Engineer: The target is a DUF5085 family protein from Bacilli, possibly just one domain: MRLPIDVVKVEKIAFQNVVRKKVSFHYNEMDKNLENFISGIIESGYQVKGPFFYSLNNVPLNEIVDLELFVPIWNDYFQLEGYEFSTYFEVDNLLKTVIQGNFAELTEIGFAKLILTLEENNLDIATPFYHIISQGELQYIELFVGYFKKEDS
The starting design is a 67-residue minibinder: RENVRRRHRRSEPNKDMAEFFLVLFIASRKGIEDDEDGAELRRSRDIVKYVEERFVEVVRKYLYGDR

Structure prediction before any mutation:
């Protein structure tokens, strides 16, 4: 596999006890929907472990975004209306790149790096892109995409 | 309690997203985005960037907030 310097292969990402919520909304309601996701978990008495991550599951041509929001929690149980819970979440065989700095400029470049790397290596996209936020003082996003090898067909 | 392993599968929405970003990246580099179809692509690109920016801002404020 031929990888640019800033693209790495990751064998898997895996998390235990992941709270999930699929939401669809007009993009200008992004803050509200994120705040509701977070507050719903905290106000119900659950303990956030992190990291927070999301996937965008549509092309927003009509200004509607279909997101899935994710956060691992310390609890081994979770039940709340409108949320889903996975005791184990795993994605195998990914490419990763890091987005740090001006997200207005760098986000699309991050996507392009992964997509061009997939094409150069004859790989098909297998998952949405996962956006995992850094948990420390340094602000960055790890952008992941799962893949598989193309078949002759 | 269940140990549910989610295996990834090929999906048409994921392929649409990959094609969208590839077209967007190429059009931007060649200046094609200024034609009649470019405005719709630019709006969708801006929405994707906005979602990223708001995600970072809101989550970081929660983690390290100034409240």
């Amino acid at each position: 596999m031929r990888l640019p310097i800033d693209v790495v292969k990751v064998e898997k990402i895996a998390f235990q006890n992941v709270v999930r919520k699929k939401v669809s909304f007009h993009y200008n309601e992004m803050d509200k929907n994120l705040e509701n996701f977070i507050s719903g978990i905290i106000e119900s008495g659950y303990q956030v472990k992190g990291p927070f991550f999301y996937s965008l599951n549509n092309v927003p041509l009509n200004e509607i975004v279909d997101l899935e929001l994710f956060v691992p929690i310390w609890n081994d149980y979770f039940q709340l209306e409108g949320y889903e819970f996975s005791t184990y979440f795993e994605v195998d065989n990914l490419l990763k790149t890091v987005i740090q700095g001006n997200f207005a400029e760098l986000t699309e470049i991050g996507f392009a790096k992964l997509i061009l790397t997939l094409e150069e290596n004859n790989l098909d996209i297998a998952t949405p892109f996962y956006h995992i936020i850094s948990q420390g003082e340094l602000q960055y996003i790890e952008l992941f995409v799962g893949y598989f090898k193309k078949e002759d067909s | 309690r269940e140990n549910v392993r989610r295996r990834h599968r090929r999906s048409e929405p994921n392929k649409d997203m990959a094609e969208f970003f590839l077209v967007l990246f190429i059009a931007s580099r060649k200046g094609i985005e200024d034609d009649e179809d470019g405005a719709e692509l630019r709006r969708s690109r801006d929405i994707v960037k906005y979602v990223e920016e708001r995600f970072v801002e809101v989550v970081r404020k929660y983690l390290y907030g100034d409240r």
How does it sit?

Analyst: All structures and outcomes here are computed, not measured. The binder's first helix lays F21, L22 and F25 against the target helix bearing F111, I115 and L116. Its second helix runs from target P60 across strand residues Y54 and I133 to the loop around G136.

Engineer: Is P13N+M17I+K49R+V58Y an improvement or a regression from the start?

Analyst: A predicted improvement, so it becomes the parent. N13 adds a hydrogen bond to the target's N57 backbone, and I17 trades target L56 and V59 for N57 and F129. R49 keeps the salt bridge to target E108 but drops a backbone bond, while Y58 shifts from target D31 toward E35. No single edit can claim the gain.

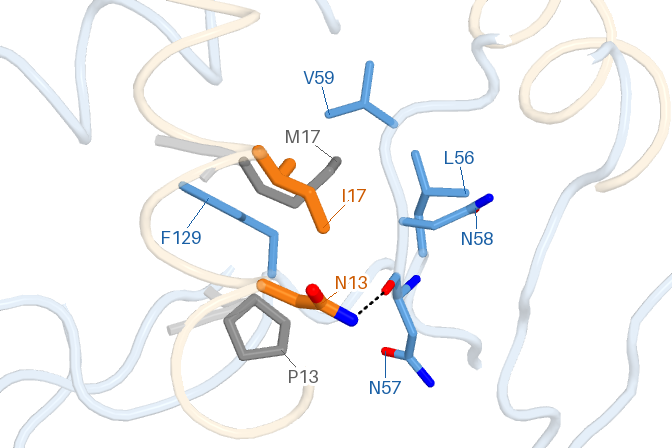
M17I and P13N near target N57, N58 and F129, with old side chains gray, new ones orange and target residues blue. These views use one predicted model apiece and draw its polar contacts as dashes; only those that persist from model to model count as bonds in the text.

Engineer: Would N13Y+F21T+S44V+L63I hurt the binder's grip?

Analyst: Yes, it would weaken predicted binding. Y13 loses the bond to target N57, and T21 puts a small polar group where an aromatic ring met target F111. Either could outweigh V44's closer contact with target P60 and L61. I63 keeps the same partners.

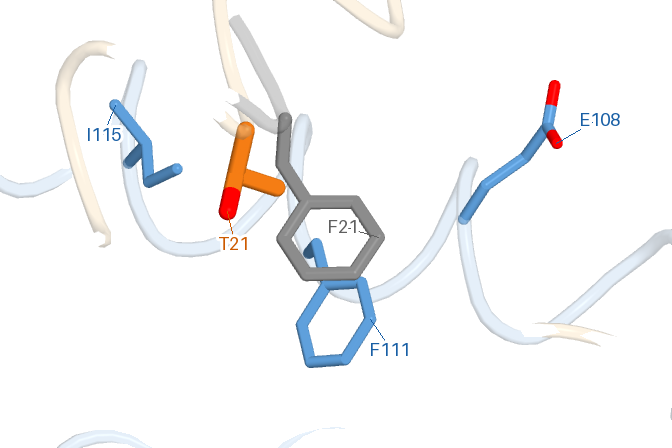
F21T beside target F111 and I115.

Engineer: Would you expect A18L+F21I+S44L+Y50I to help engagement?

Analyst: No, it should hinder it. L18 swaps target F129 for I125, I21 adds target I115, L44 meets target L61 and I50 stays on target Y27. These nonpolar pairings look reasonable, so the contacts leave the loss unexplained.

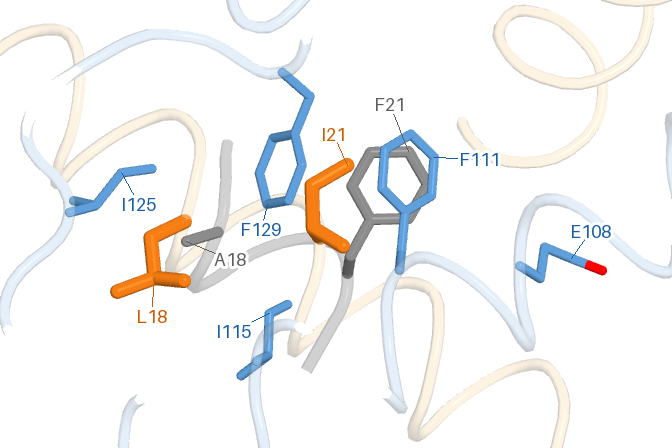
A18L and F21I near target F111, I115 and I125.

Engineer: Give me a call on I17G+R60K: keep, cut or indifferent?

Analyst: Cut; predicted binding worsens. Glycine gives up the contacts of I17 and tends to loosen a helix. R60 hydrogen-bonds to target S134, G136 and E137, whereas lysine only grazes Q139. Arginine's branched tip probably serves several acceptors in a way one amine cannot.

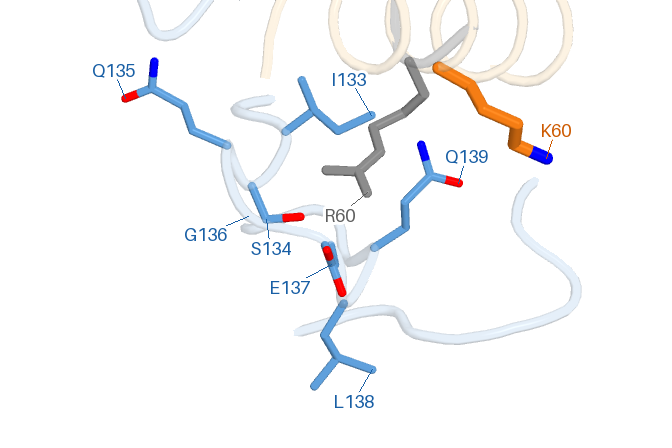
R60K beside the target loop from S134 to Q139.

Engineer: How would N14R+V51I change engagement?

Analyst: It weakens it in the model. R14 reaches target A126 but loses asparagine's bond to the T127 backbone, and binder N13 lets go of target N57. I51 adds target Y27 and V65, so broader contact alone doesn't ensure a gain.

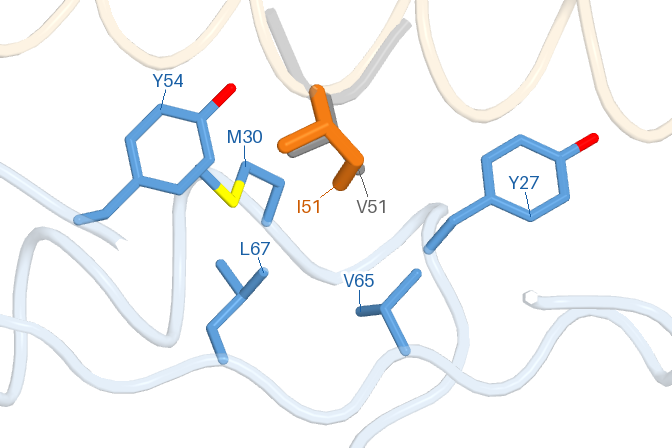
V51I among target Y27, M30, Y54 and V65.

Engineer: Is I17M+A18N+F20M+I47T an upgrade?

Analyst: No, a large predicted downgrade. M17 and N18 both lose target F129, M20 adds target L61, and T47 loses target E63. Placing polar groups beside target I115 and P60 plausibly costs hydrophobic burial.

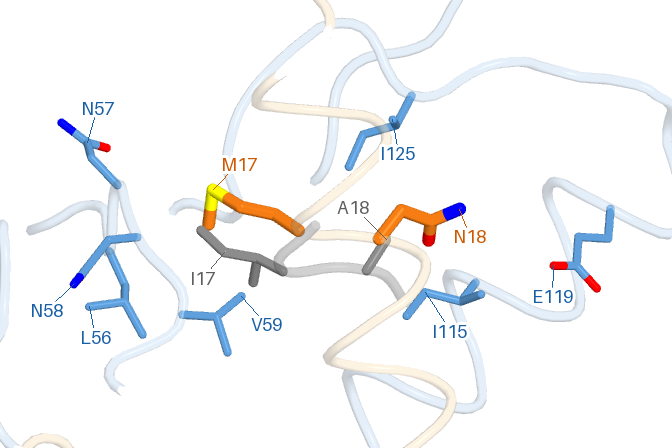
I17M and A18N near target N57, V59, I115 and I125.

Engineer: Does N14R+F55I improve on the parent or regress?

Analyst: Neither; it is predicted to perform on par, and the parent stays. This time R14 bonds to the target's A126 backbone, perhaps replacing the lost T127 bond. I55 gives up target F53 and I141 but adds L34, remaining in a hydrophobic pocket.

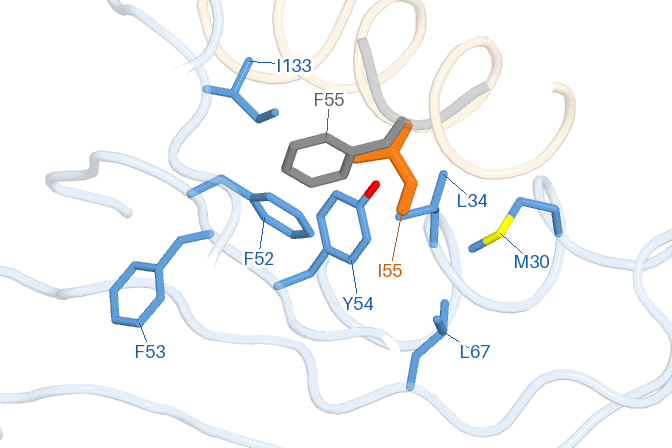
F55I among target M30, L34, Y54 and I133.

Engineer: Would S44D+I47E+E52R+L63F hurt the grip?

Analyst: Yes, predicted binding weakens sharply. The model cannot place the binder reliably, so new contacts are unknown. In the parent, I47 lies by target E63, and E52 hydrogen-bonds to target Y54, T107 and H131. Added acids near E63, or the charge reversal at 52, might be responsible.

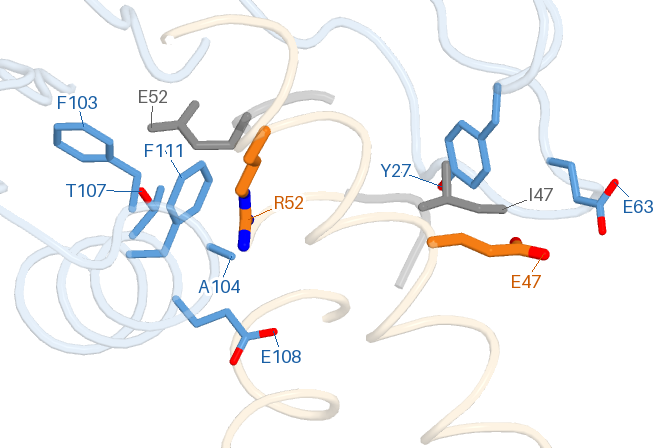
E52R and I47E with target Y27, E63, T107 and F111.

Engineer: Should S44H+V56M help engagement?

Analyst: No, it should hinder it considerably. H44 settles against target P60 and L61, and M56 trades target Q139 for Y140. Both are bulkier than before and may fit poorly, but the contacts don't account for so large a drop.

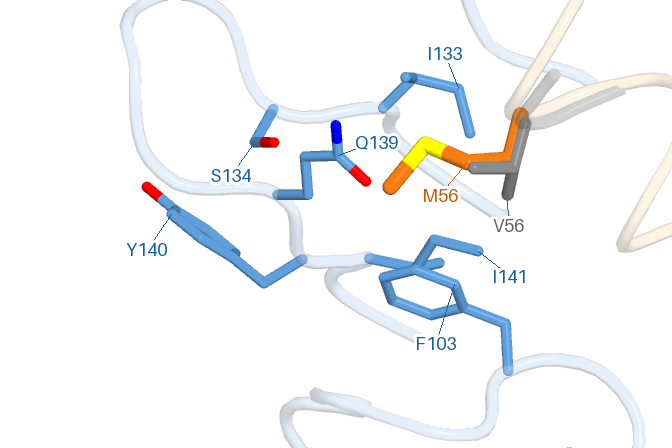
V56M near target F103, I133, Y140 and I141.

Engineer: What is your call on N14F+Y64I?

Analyst: Cut; modelled binding worsens. F14's side chain cannot bond to the target's T127 backbone. I64 has no stable contact, whereas tyrosine bonded to the target's F52 backbone and lay along I133 to Q135. Both losses plausibly matter.

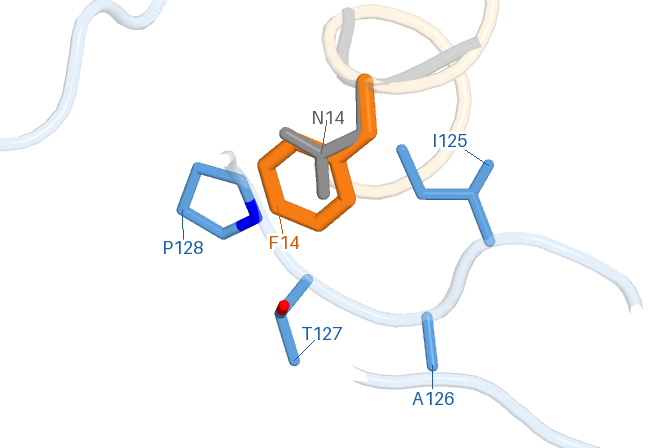
N14F beside target I125 through P128.

Engineer: How would L22V+Y50N change engagement?

Analyst: It weakens predicted engagement. Leucine rests on target I115 and L116, but valine appears too short and only brushes that helix. N50 still meets target Y27, though without a ring to set against it.

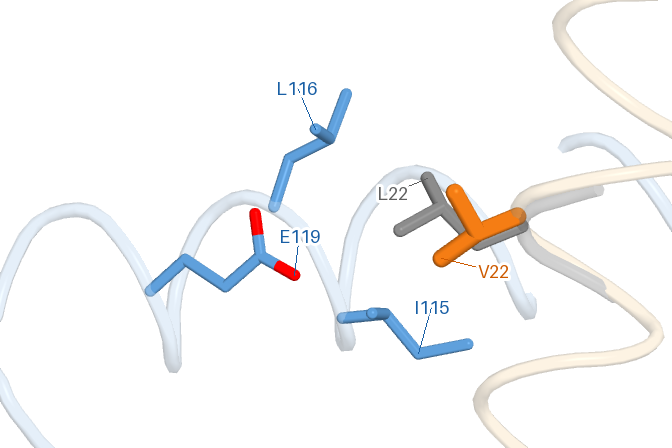
L22V facing target I115, L116 and E119.

Engineer: Is L24Y+R49Q an upgrade?

Analyst: No, a predicted downgrade. Y24 and Q49 both form hydrogen bonds at target E108, and Q49 also bonds to the target's A104 backbone. Arginine's salt bridge is gone, but binder R45 forms one instead, so the cause is unclear.

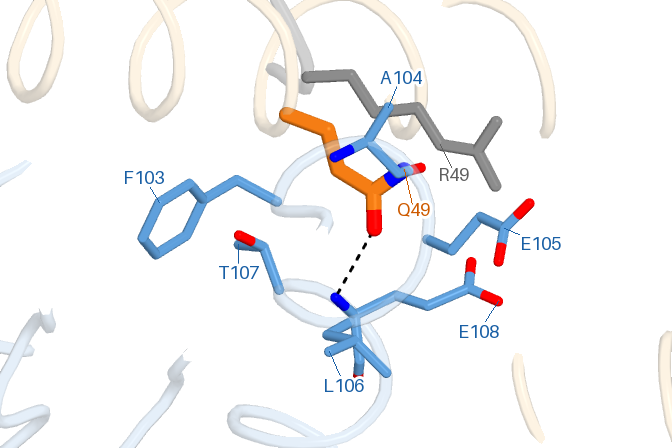
R49Q near target A104, T107 and E108.

Engineer: Is V51I+E52F an improvement or a regression?

Analyst: A predicted improvement, and the new parent. Binder F52 gives up glutamate's hydrogen bonds and nestles against target T107, F111 and H131. I51 keeps target M30 and trades Y54 and L67 for V65. A ring probably suits this partly aromatic pocket better than a charge that must shed water. V51I also appeared in a weaker design, which points toward E52F without isolating it.

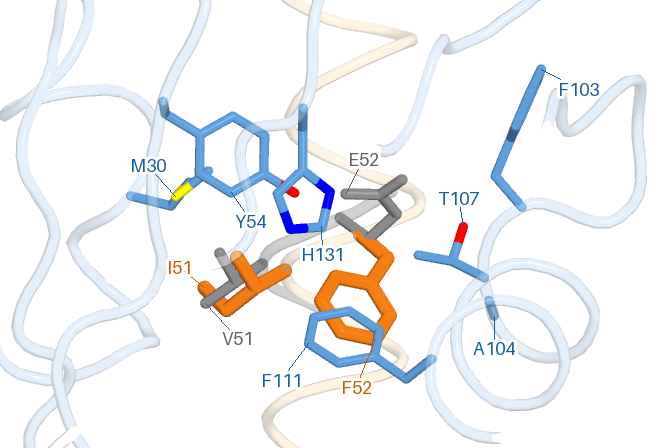
E52F and V51I near target M30, T107, F111 and H131.

Engineer: Would R7P+F25Y+F55I+V56L hurt the grip?

Analyst: No, binding should hold steady, and the parent stays. Position 7 has no lasting contact either way. Y25 keeps target A112 but loses L116, I55 keeps target M30, L34 and Y54, and L56 retains valine's partners. The largely conserved hydrophobic character may explain the tolerance.

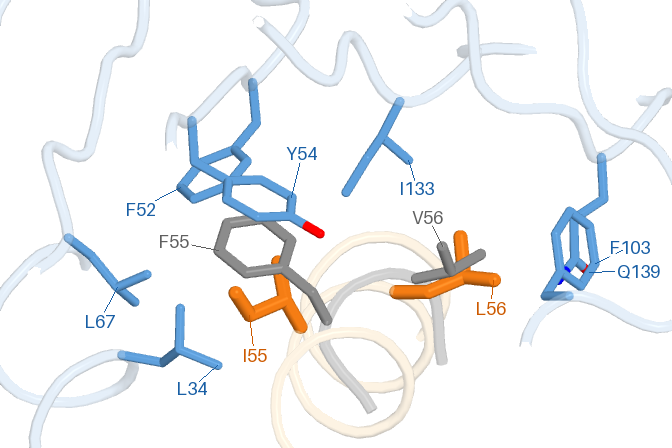
F55I and V56L near target L34, Y54, F103 and Q139.

Engineer: Would you expect I47E+V59E to help?

Analyst: No, it should hinder engagement badly. E47 brings a negative charge close to target E63. E59 loses target F52 and sets another charge against nonpolar I133. Repulsion and the cost of burying charge are likely reasons.

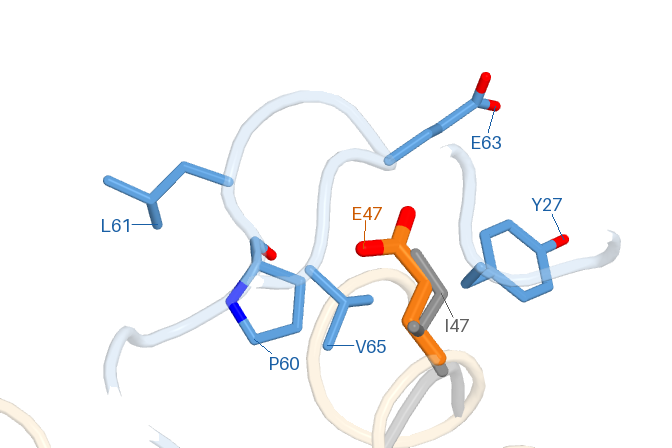
I47E beside target Y27, P60 and E63.

Engineer: Keep, cut or indifferent on E53L+F55I?

Analyst: Indifferent; predicted binding is flat, so the parent stays. L53 adds target F103 to its A104 contact. I55 exchanges target L67 and L69 for F52, again suggesting that this pocket accepts a smaller hydrophobe.

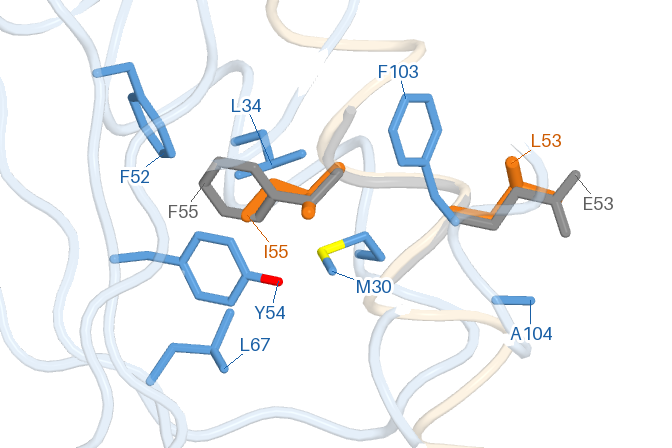
F55I and E53L near target L34, Y54, F103 and A104.

Engineer: How would N14T+E53I change engagement?

Analyst: It greatly weakens it in the model. T14 keeps asparagine's neighbors but loses the bond to target T127, and I53 still touches target A104. Binder F52 also loses target F111. Both new residues branch close to the backbone, which helices disfavor, so strain may contribute.

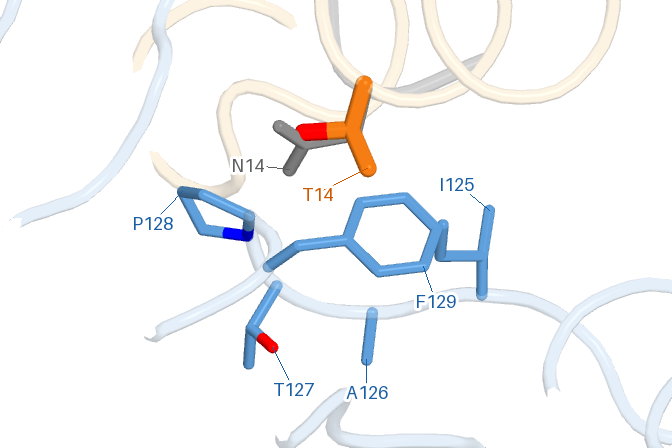
N14T beside target I125, T127 and P128.

Engineer: Is R1Y+V4T+F25K+E53L an upgrade?

Analyst: No, a steep predicted downgrade. Positions 1 and 4 have no stable target contact before or after, and L53 stays on target A104. K25 abandons target L116 and only skims A112. Since E53L appeared in a neutral design, the charge on this nonpolar patch is the likeliest cause.

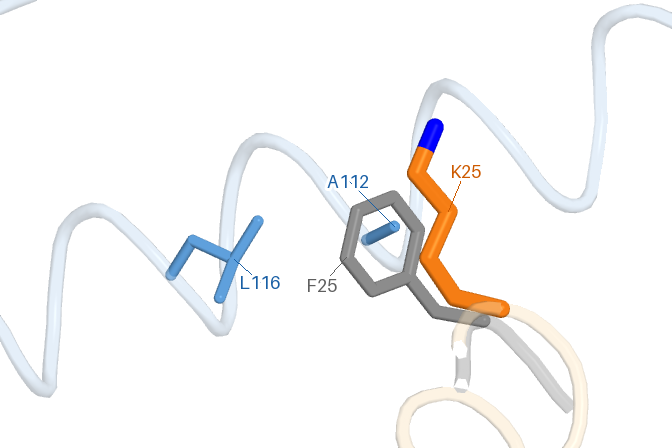
F25K facing target A112 and L116.

Engineer: Does Y50F+F55W improve on the parent or regress?

Analyst: It is a large predicted regression. F50 stays against target Y27. W55 bonds to the target's F52 backbone but leaves M30, L34, L67 and L69 for H131, I132 and I141. Tryptophan is probably too large for the pocket that takes phenylalanine or isoleucine.

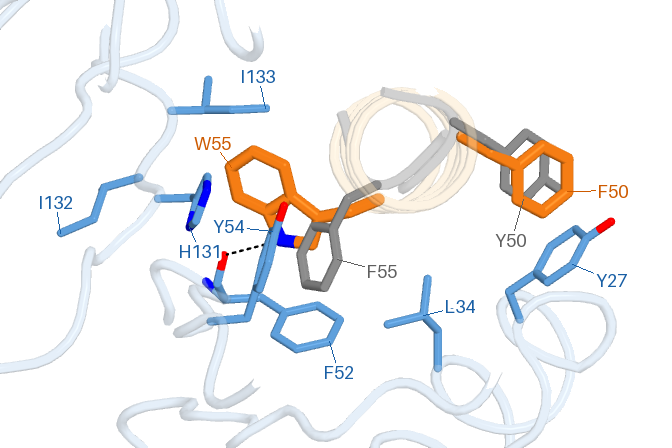
F55W and Y50F with target Y27, L34, Y54 and H131.

Engineer: Which design comes out best overall?

Analyst: The one carrying P13N+M17I+K49R+V58Y and V51I+E52F, predicted to bind far better than the start, with a confidently modelled interface.
Its sequence is: RENVRRRHRRSENNKDIAEFFLVLFIASRKGIEDDEDGAELRRSRDIVRYIFERFVEYVRKYLYGDR

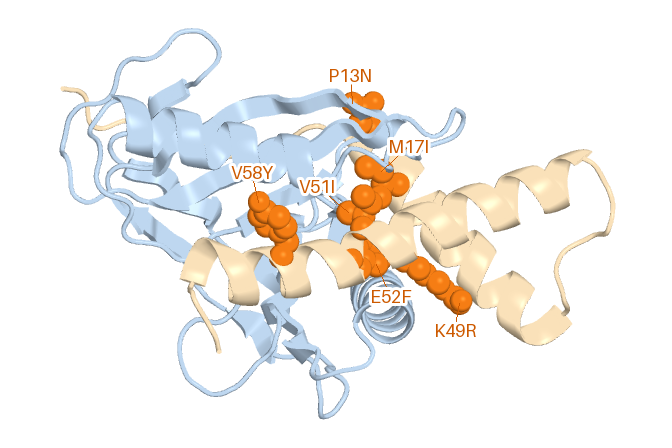
The final complex, with the target pale blue, the binder pale orange and side chains that differ from the start as orange spheres.

Engineer: So what does this target want from a binder?

Analyst: The predictions favor a hydrophobic core on the second helix: I51 against target M30, phenylalanine at 52 against target F111 and H131, and phenylalanine or isoleucine at 55 by target L34 and Y54. Binder positions 47, 56 and 59 look best with compact nonpolar side chains. On the first helix, the predictions favor F21, L22 and an aromatic at 25 covering the target's F111 to L116 face.

Around that core, they favor polar anchors: N14 to the target's T127 backbone, R60 to the S134 to G136 loop, Y64 to the target's F52 backbone, and R49 to target E108. They disfavor acid near target E63, charge at binder positions 25 and 59, tryptophan at 55, and small or polar replacements on the first helix's hydrophobic face. Because the edits came in groups, each preference remains an inference.